# Side-chain replacements in a nanobody against an HTH cro/C1-type protein

The surface covered by this nanobody consists of helical segments and adjoining loops of an HTH cro/C1-type domain-containing protein from Gammaproteobacteria. It presents an acidic patch, a hydrophobic patch built around a phenylalanine, and a helix end bearing a glutamine.

Target sequence: MELKIKSVQQLGQLSRAVRKSQGLDQTTAAIFSGSAKNFVSQFENGKSSVEIGRVFDLLENLGVELSVNVSVPIDPENKEKLLKSLDKLGFDV

Starting nanobody: QVQLQESGGGLVQAGGSLRLSCAASGSTSGIVRMGWYRQAPGKEREQVAGIRDTGRIRYADSVKGRFTISRDNDTVYLQMNSLKPEDTAVYYCAALKRNDDNPHRLSAYWGQGTQVTVSS

All structures and outcomes here are computed, so each change in binding is a prediction and not a measurement. Residues are numbered sequentially along each chain, without an antibody numbering scheme.

Initially, the CDR2 arginines R52, R56 and R58 form salt bridges with the target's acidic patch, D57 and E60. The binder's Y37, A94, L96, A108 and W110 cover target I31 and F32, while R33 in CDR1 reaches target F32 and N61. In CDR3, R105 and L106 meet target Q22. Each candidate is made from, and compared with, the best design so far, called the working design.

## A94V/L106V

With A94V/L106V in CDR3, predicted affinity falls. In the starting design, A94 lies against target F32, and L106 contacts target Q22 and L24 while forming a backbone hydrogen bond with Q22. The candidate cannot be placed reliably on the target. Valine could crowd the first site or fall short at the second.

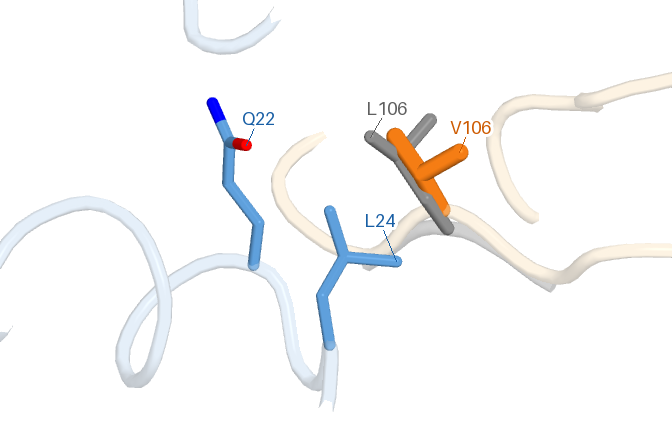
L106V overlaid on the earlier pose beside target Q22 and L24, with the old side chain gray, the new one orange and target residues blue. These views use one predicted model apiece and draw its polar contacts as dashes; the text goes by what most predictions agree on, which may be fewer bonds.

## R52L/H104F

R52L/H104F is expected to enhance affinity and becomes the working design. Leucine 52 gives up the arginine's salt bridge with target E60 and its hydrogen bond to that residue's backbone, but still rests against it. In CDR3, F104 only grazes target S21 and Q22, as histidine did. With R56 and R58 already serving E60, nonpolar contact may suffice at position 52, although neither replacement can be credited alone.

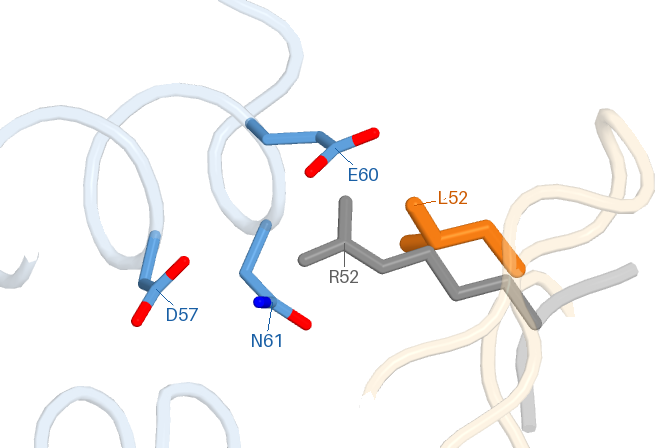
R52L near target D57, E60 and N61.

## L52R/R105K/L106G

L52R/R105K/L106G is predicted to bind far worse, and no dependable pose emerges. It restores arginine beside target E60, shortens the basic side chain lying on target Q22, and removes the leucine side chain covering Q22 and L24. Lost packing and a more flexible CDR3 backbone are plausible contributors.

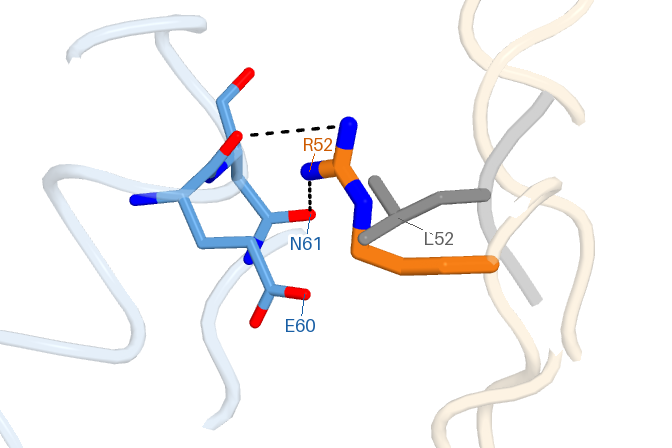
L52R beside target E60 and N61.

## R33K/L106D

The modelled interface deteriorates sharply with R33K/L106D. In the working design, R33 hydrogen-bonds to target N61 and to the backbone of E60 and N61, an arrangement lysine may not reproduce. Aspartate 106 would put a negative charge against hydrophobic target L24. The candidate's binding geometry is too uncertain to distinguish these explanations.

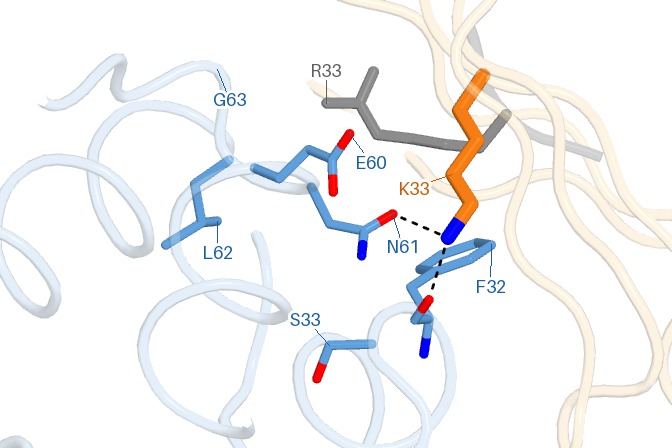
R33K among target F32, E60, N61 and L62.

## R33Y

R33Y outperforms the working design in silico and replaces it. Tyrosine exchanges the arginine's hydrogen bonds around target E60 and N61 for packing against target F32. Elsewhere, framework Y37 gains hydrogen bonds to the backbone of target I31 and F32, and R58 to that of target D57. This isolated replacement suggests that position 33 is better used to cover the phenylalanine than to supply polar contacts.

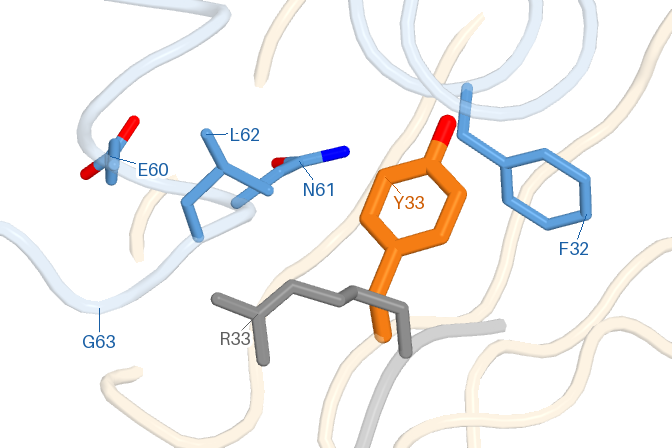
R33Y near target F32, E60 and N61.

## R56E/R58W

Predicted affinity falls steeply for R56E/R58W, whose position on the target is unresolved. R56 had formed a salt bridge with target E60, and R58 with both D57 and E60. Glutamate would face like charges, while bulky, neutral tryptophan cannot make an ion pair, so the acidic patch probably loses its charge complement.

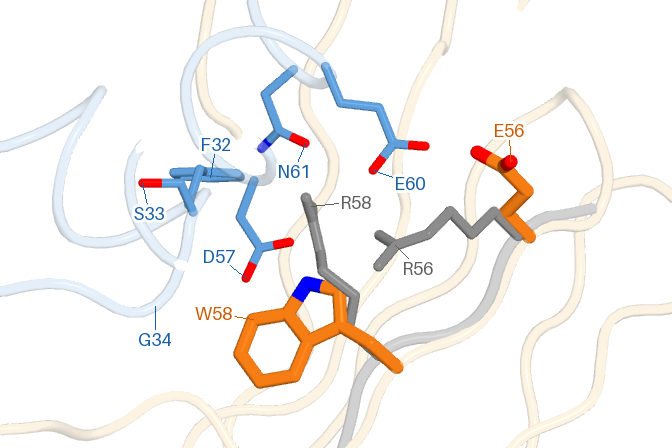
R58W and R56E overlaid on the earlier pose near target F32, D57, E60 and N61.

## R58K

R58K is expected to reduce affinity. Lysine keeps the hydrogen bond to target N61 but loses the salt bridges with D57 and E60, along with the packing and backbone hydrogen bond at D57. Positive charge alone appears insufficient here. Arginine's longer reach and broad guanidinium group probably let it engage several partners at once.

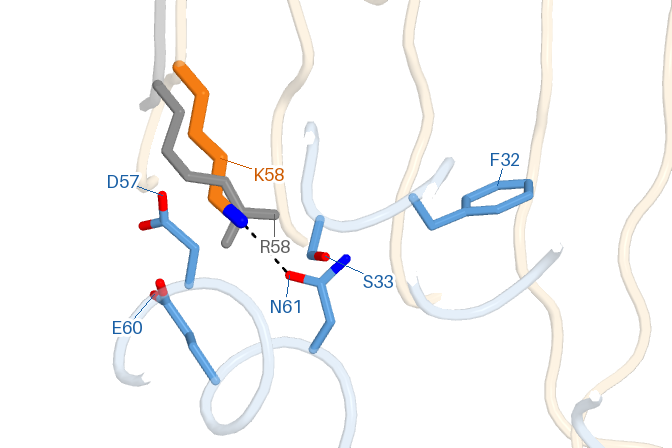
R58K beside target D57, E60 and N61.

## Y33I/R58H/R105K

Y33I/R58H/R105K leaves predicted affinity about level and is not adopted. I33 still covers target F32, and K105 still lies on target Q22, but H58 retains only a hydrogen bond to target D57. Y37 loses its hydrogen bonds to the target backbone, while framework Q47 gains one at target G34. The other replacements may offset a cost at position 58, or histidine may be a tolerable substitute.

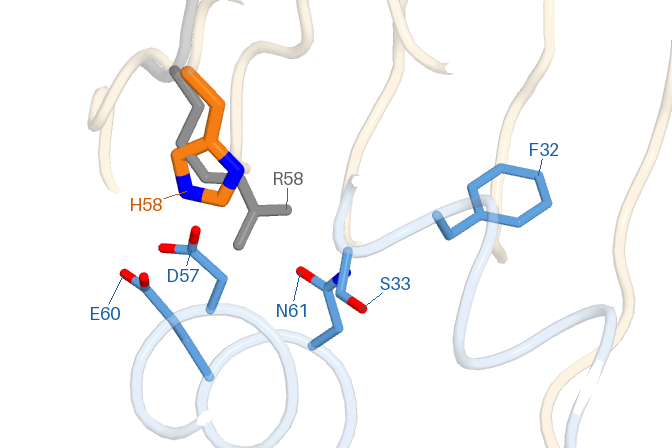
R58H beside target D57, E60 and N61.

## Y109R

Y109R performs much like the working design in silico and is set aside. Both the old and new CDR3 side chains only brush target F32. Y37 and Q47 lose hydrogen bonds to the backbone of F32 without evident cost. The tolerance of such different chemistry suggests that position 109 is peripheral.

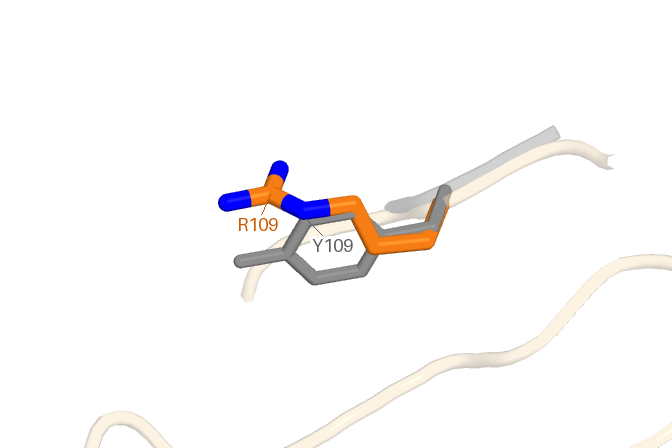
Y109R, with no target residue close enough to be drawn.

## L106F/Y109E

L106F/Y109E underperforms badly in silico. F106 preserves the backbone hydrogen bond with target Q22 and the packing on Q22 and L24, while E109 loses the marginal contact with target F32. Y37 and Q47 lose hydrogen bonds to the F32 backbone, but that also happens harmlessly with Y109R. The contacts therefore do not explain so large a decline.

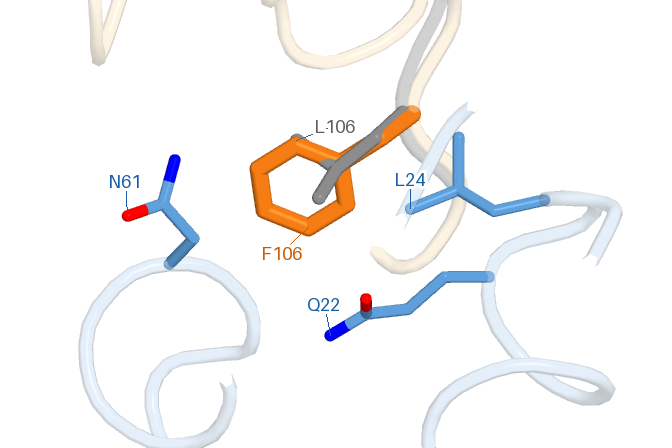
L106F beside target Q22, L24 and N61.

## R58Y

R58Y alone is predicted to bind far worse and yields no trustworthy complex. Tyrosine can donate a hydrogen bond, but it cannot replace the arginine's salt bridges with target D57 and E60. Its rigid ring may also fit poorly in a space that accepts the smaller histidine.

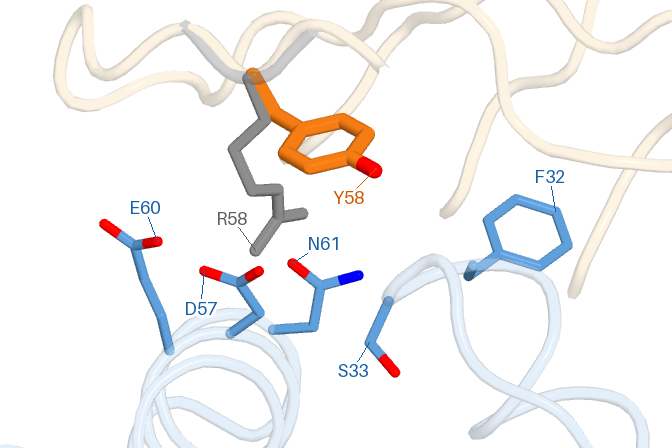
R58Y overlaid on the earlier pose near target F32, D57, E60 and N61.

## R58L/F104N/R105V

With R58L/F104N/R105V, the modelled interface deteriorates severely and the pose becomes uncertain. Leucine offers no polar group to target D57, E60 or N61. The other replacements alter a glancing contact with target S21 and Q22 and shorten the side chain resting on Q22. Earlier results make position 58 a likely cause, though it is not isolated here.

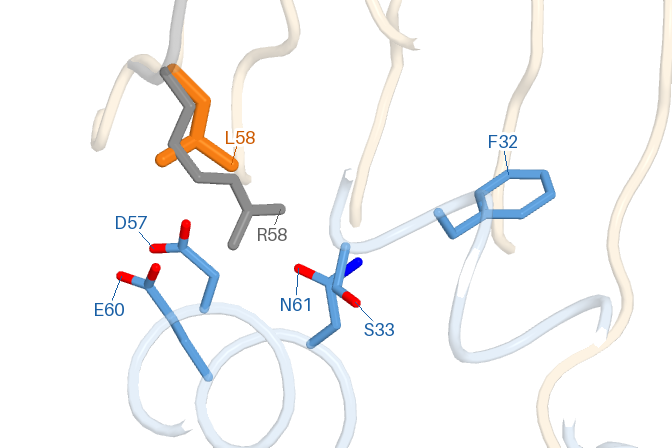
R58L overlaid on the earlier pose near target D57, E60 and N61.

## R56I

R56I is expected to reduce affinity greatly, leaving no well-defined binding mode. The arginine had both packed against target E60 and paired with its charge, and isoleucine could provide only the packing. Unlike position 52, position 56 appears to need a basic side chain.

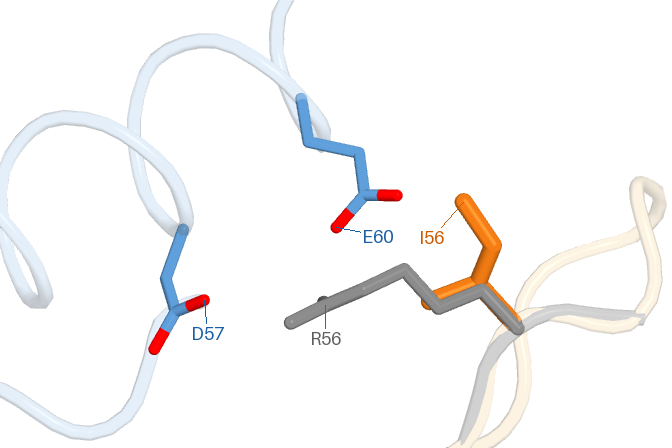
R56I overlaid on the earlier pose beside target D57 and E60.

## R105I/L106P

Predicted affinity falls markedly with R105I/L106P, and the candidate has no reliable placement. Both original residues lie against target Q22, with L106 also bonding to its backbone. Proline lacks an amide hydrogen and restricts loop geometry, so it may disrupt that pairing. An effect of isoleucine cannot be excluded.

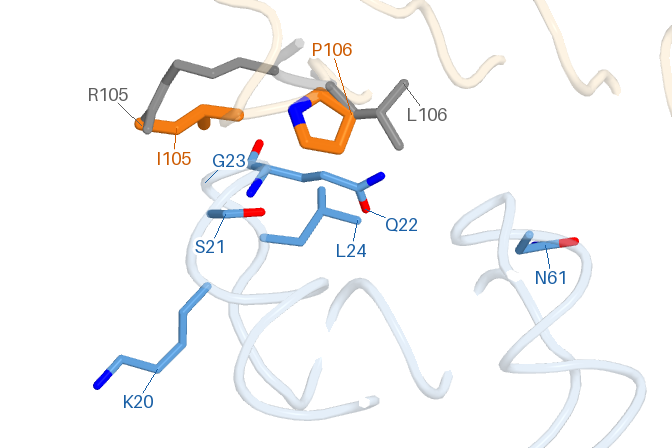
L106P and R105I overlaid on the earlier pose near target S21, Q22 and L24.

## Y33I/R105H

The modelled interface improves with Y33I/R105H, and both replacements are carried forward. I33 maintains the packing on target F32. H105 stays against target Q22 and adds a hydrogen bond to the backbone of S21. The binder's V32 now contacts target N61, and Q47 bonds to the backbone of target G34, while Y37 loses its bonds to the target backbone.

The earlier, neutral candidate containing Y33I differs in having H58 and K105. Retaining R58, introducing H105, or both may account for the advantage.

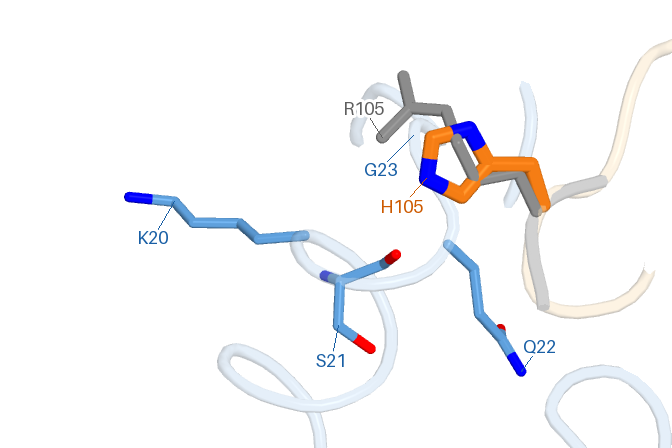
R105H beside target K20, S21, Q22 and G23.

## R56K/H105K/L106K

R56K/H105K/L106K is predicted to bind about as well as the working design, which stays in place. K56 pairs with and packs on target E60, whereas arginine had bridged both D57 and E60. K105 reproduces the histidine's contacts. K106 keeps the leucine's contacts and adds hydrogen bonds to target Q22 and the backbone of N61, its long aliphatic stem apparently standing in for leucine. Binder R45 gains contact with target I31, while binder V32 loses contact with target N61.

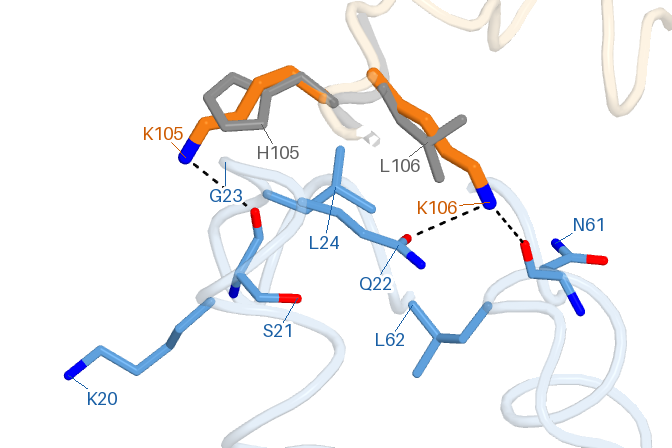
L106K and H105K near target S21, Q22, L24 and N61.

## V32I/L52Y

V32I/L52Y underperforms in silico. Y52 keeps contact with target E60, extends onto N61 and hydrogen-bonds to it, while binder I32 hardly reaches N61. Binder L96 gains packing on N61, and R98 a hydrogen bond to target Q22. However, R58 loses its salt bridge with E60 and hydrogen bond to N61, and I33 loses contact with target F32. The tyrosine may gain its contacts by displacing more useful ones.

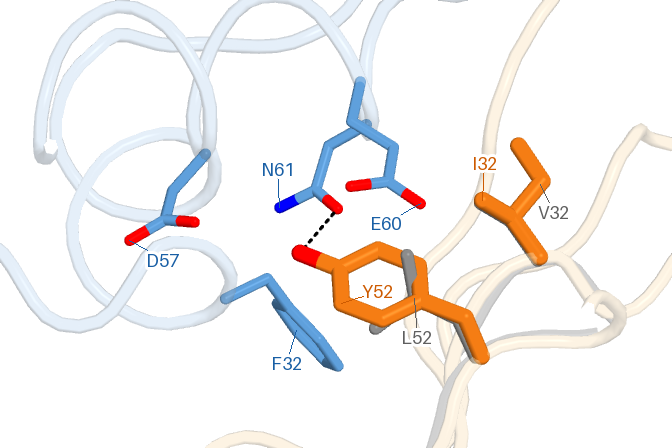
L52Y and V32I near target F32, D57, E60 and N61.

## L52R/H105I

L52R/H105I is predicted to bind worse. R52 recovers its original interactions with target E60 and adds packing and a hydrogen bond at N61. As in the Y52 candidate, R58 loses its links to E60 and N61, suggesting competition for the same partners. I105 remains against target Q22 but forfeits the bond to the S21 backbone. Q47 also loses its bond to target G34, while L106 gains contact with target L62. Either replacement could contribute to the decline.

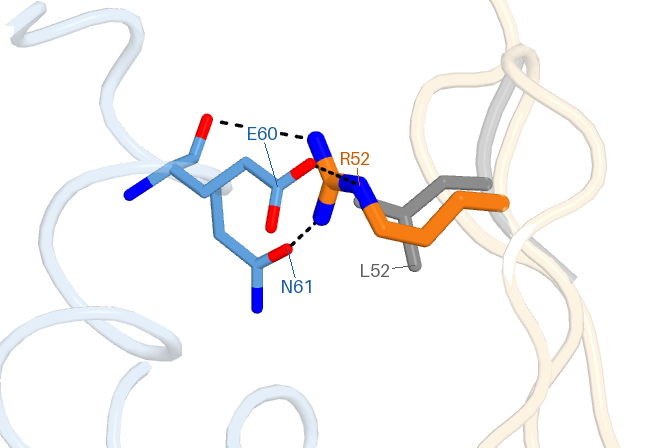
L52R beside target E60 and N61.

## V32I/D53S/N99P

Predicted affinity rises with V32I/D53S/N99P, which becomes the working design. Binder I32 packs against target N61 as valine did, and R98 gains a hydrogen bond to target Q22. Positions 53 and 99 make no persistent target contact before or after. Serine might help by removing negative charge from the loop facing the acidic patch, and proline by stiffening CDR3. The contacts do not settle the cause, since the R98 bond also appears with V32I/L52Y.

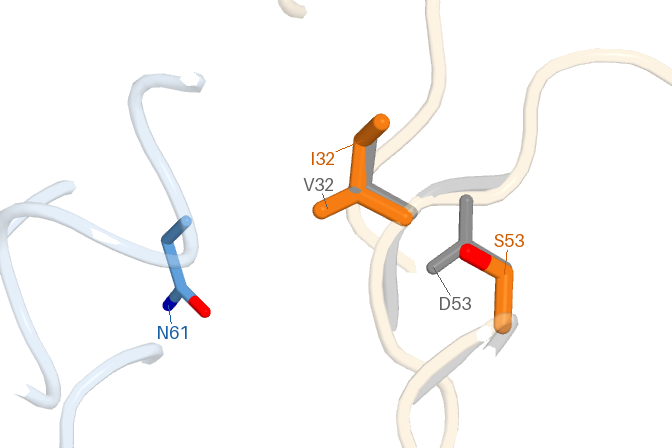
V32I and D53S, with target N61.

## The resulting design

The best design overall carries V32I/R33I/R52L/D53S/N99P/H104F/R105H. It is predicted to bind far better than the starting nanobody, and its interface is modelled with confidence.

Final sequence: QVQLQESGGGLVQAGGSLRLSCAASGSTSGIIIMGWYRQAPGKEREQVAGILSTGRIRYADSVKGRFTISRDNDTVYLQMNSLKPEDTAVYYCAALKRPDDNPFHLSAYWGQGTQVTVSS

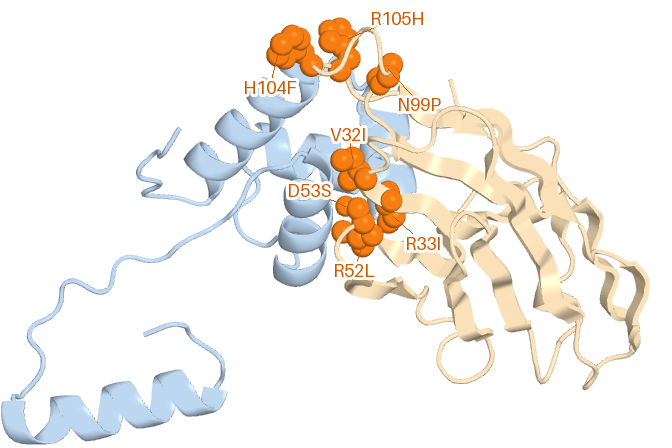
The whole final complex, with the target pale blue, the binder pale orange and side chains that differ from the start shown as orange spheres.

## What this target asks of a binder

At target D57 and E60, the predictions favor arginine at binder position 58 and a basic residue at 56. Lysine at 56 and histidine at 58 are tolerated in combinations, whereas isoleucine at 56 and lysine or tyrosine at 58 each lower predicted affinity alone. At position 52 the preference appears to be leucine, since longer polar side chains coincide with loss of R58 contacts.

At target I31 and F32, the predictions favor a hydrophobic cover: isoleucine or tyrosine at binder position 33, supported by Y37, A94, L96, A108 and W110. Framework Q47 bonds to the adjacent target backbone, and binder I32 lies against target N61.

At target S21, Q22 and L24, the favored designs preserve the backbone pairing of binder residue 106 with Q22. Leucine or lysine fits there, with histidine or lysine at 105. Valine, glycine, aspartate, phenylalanine and proline at 106 occur only in candidates predicted to bind worse, though always alongside other replacements. Above all, the predictions favor avoiding new contacts that come at the expense of R58 or the packing on target F32.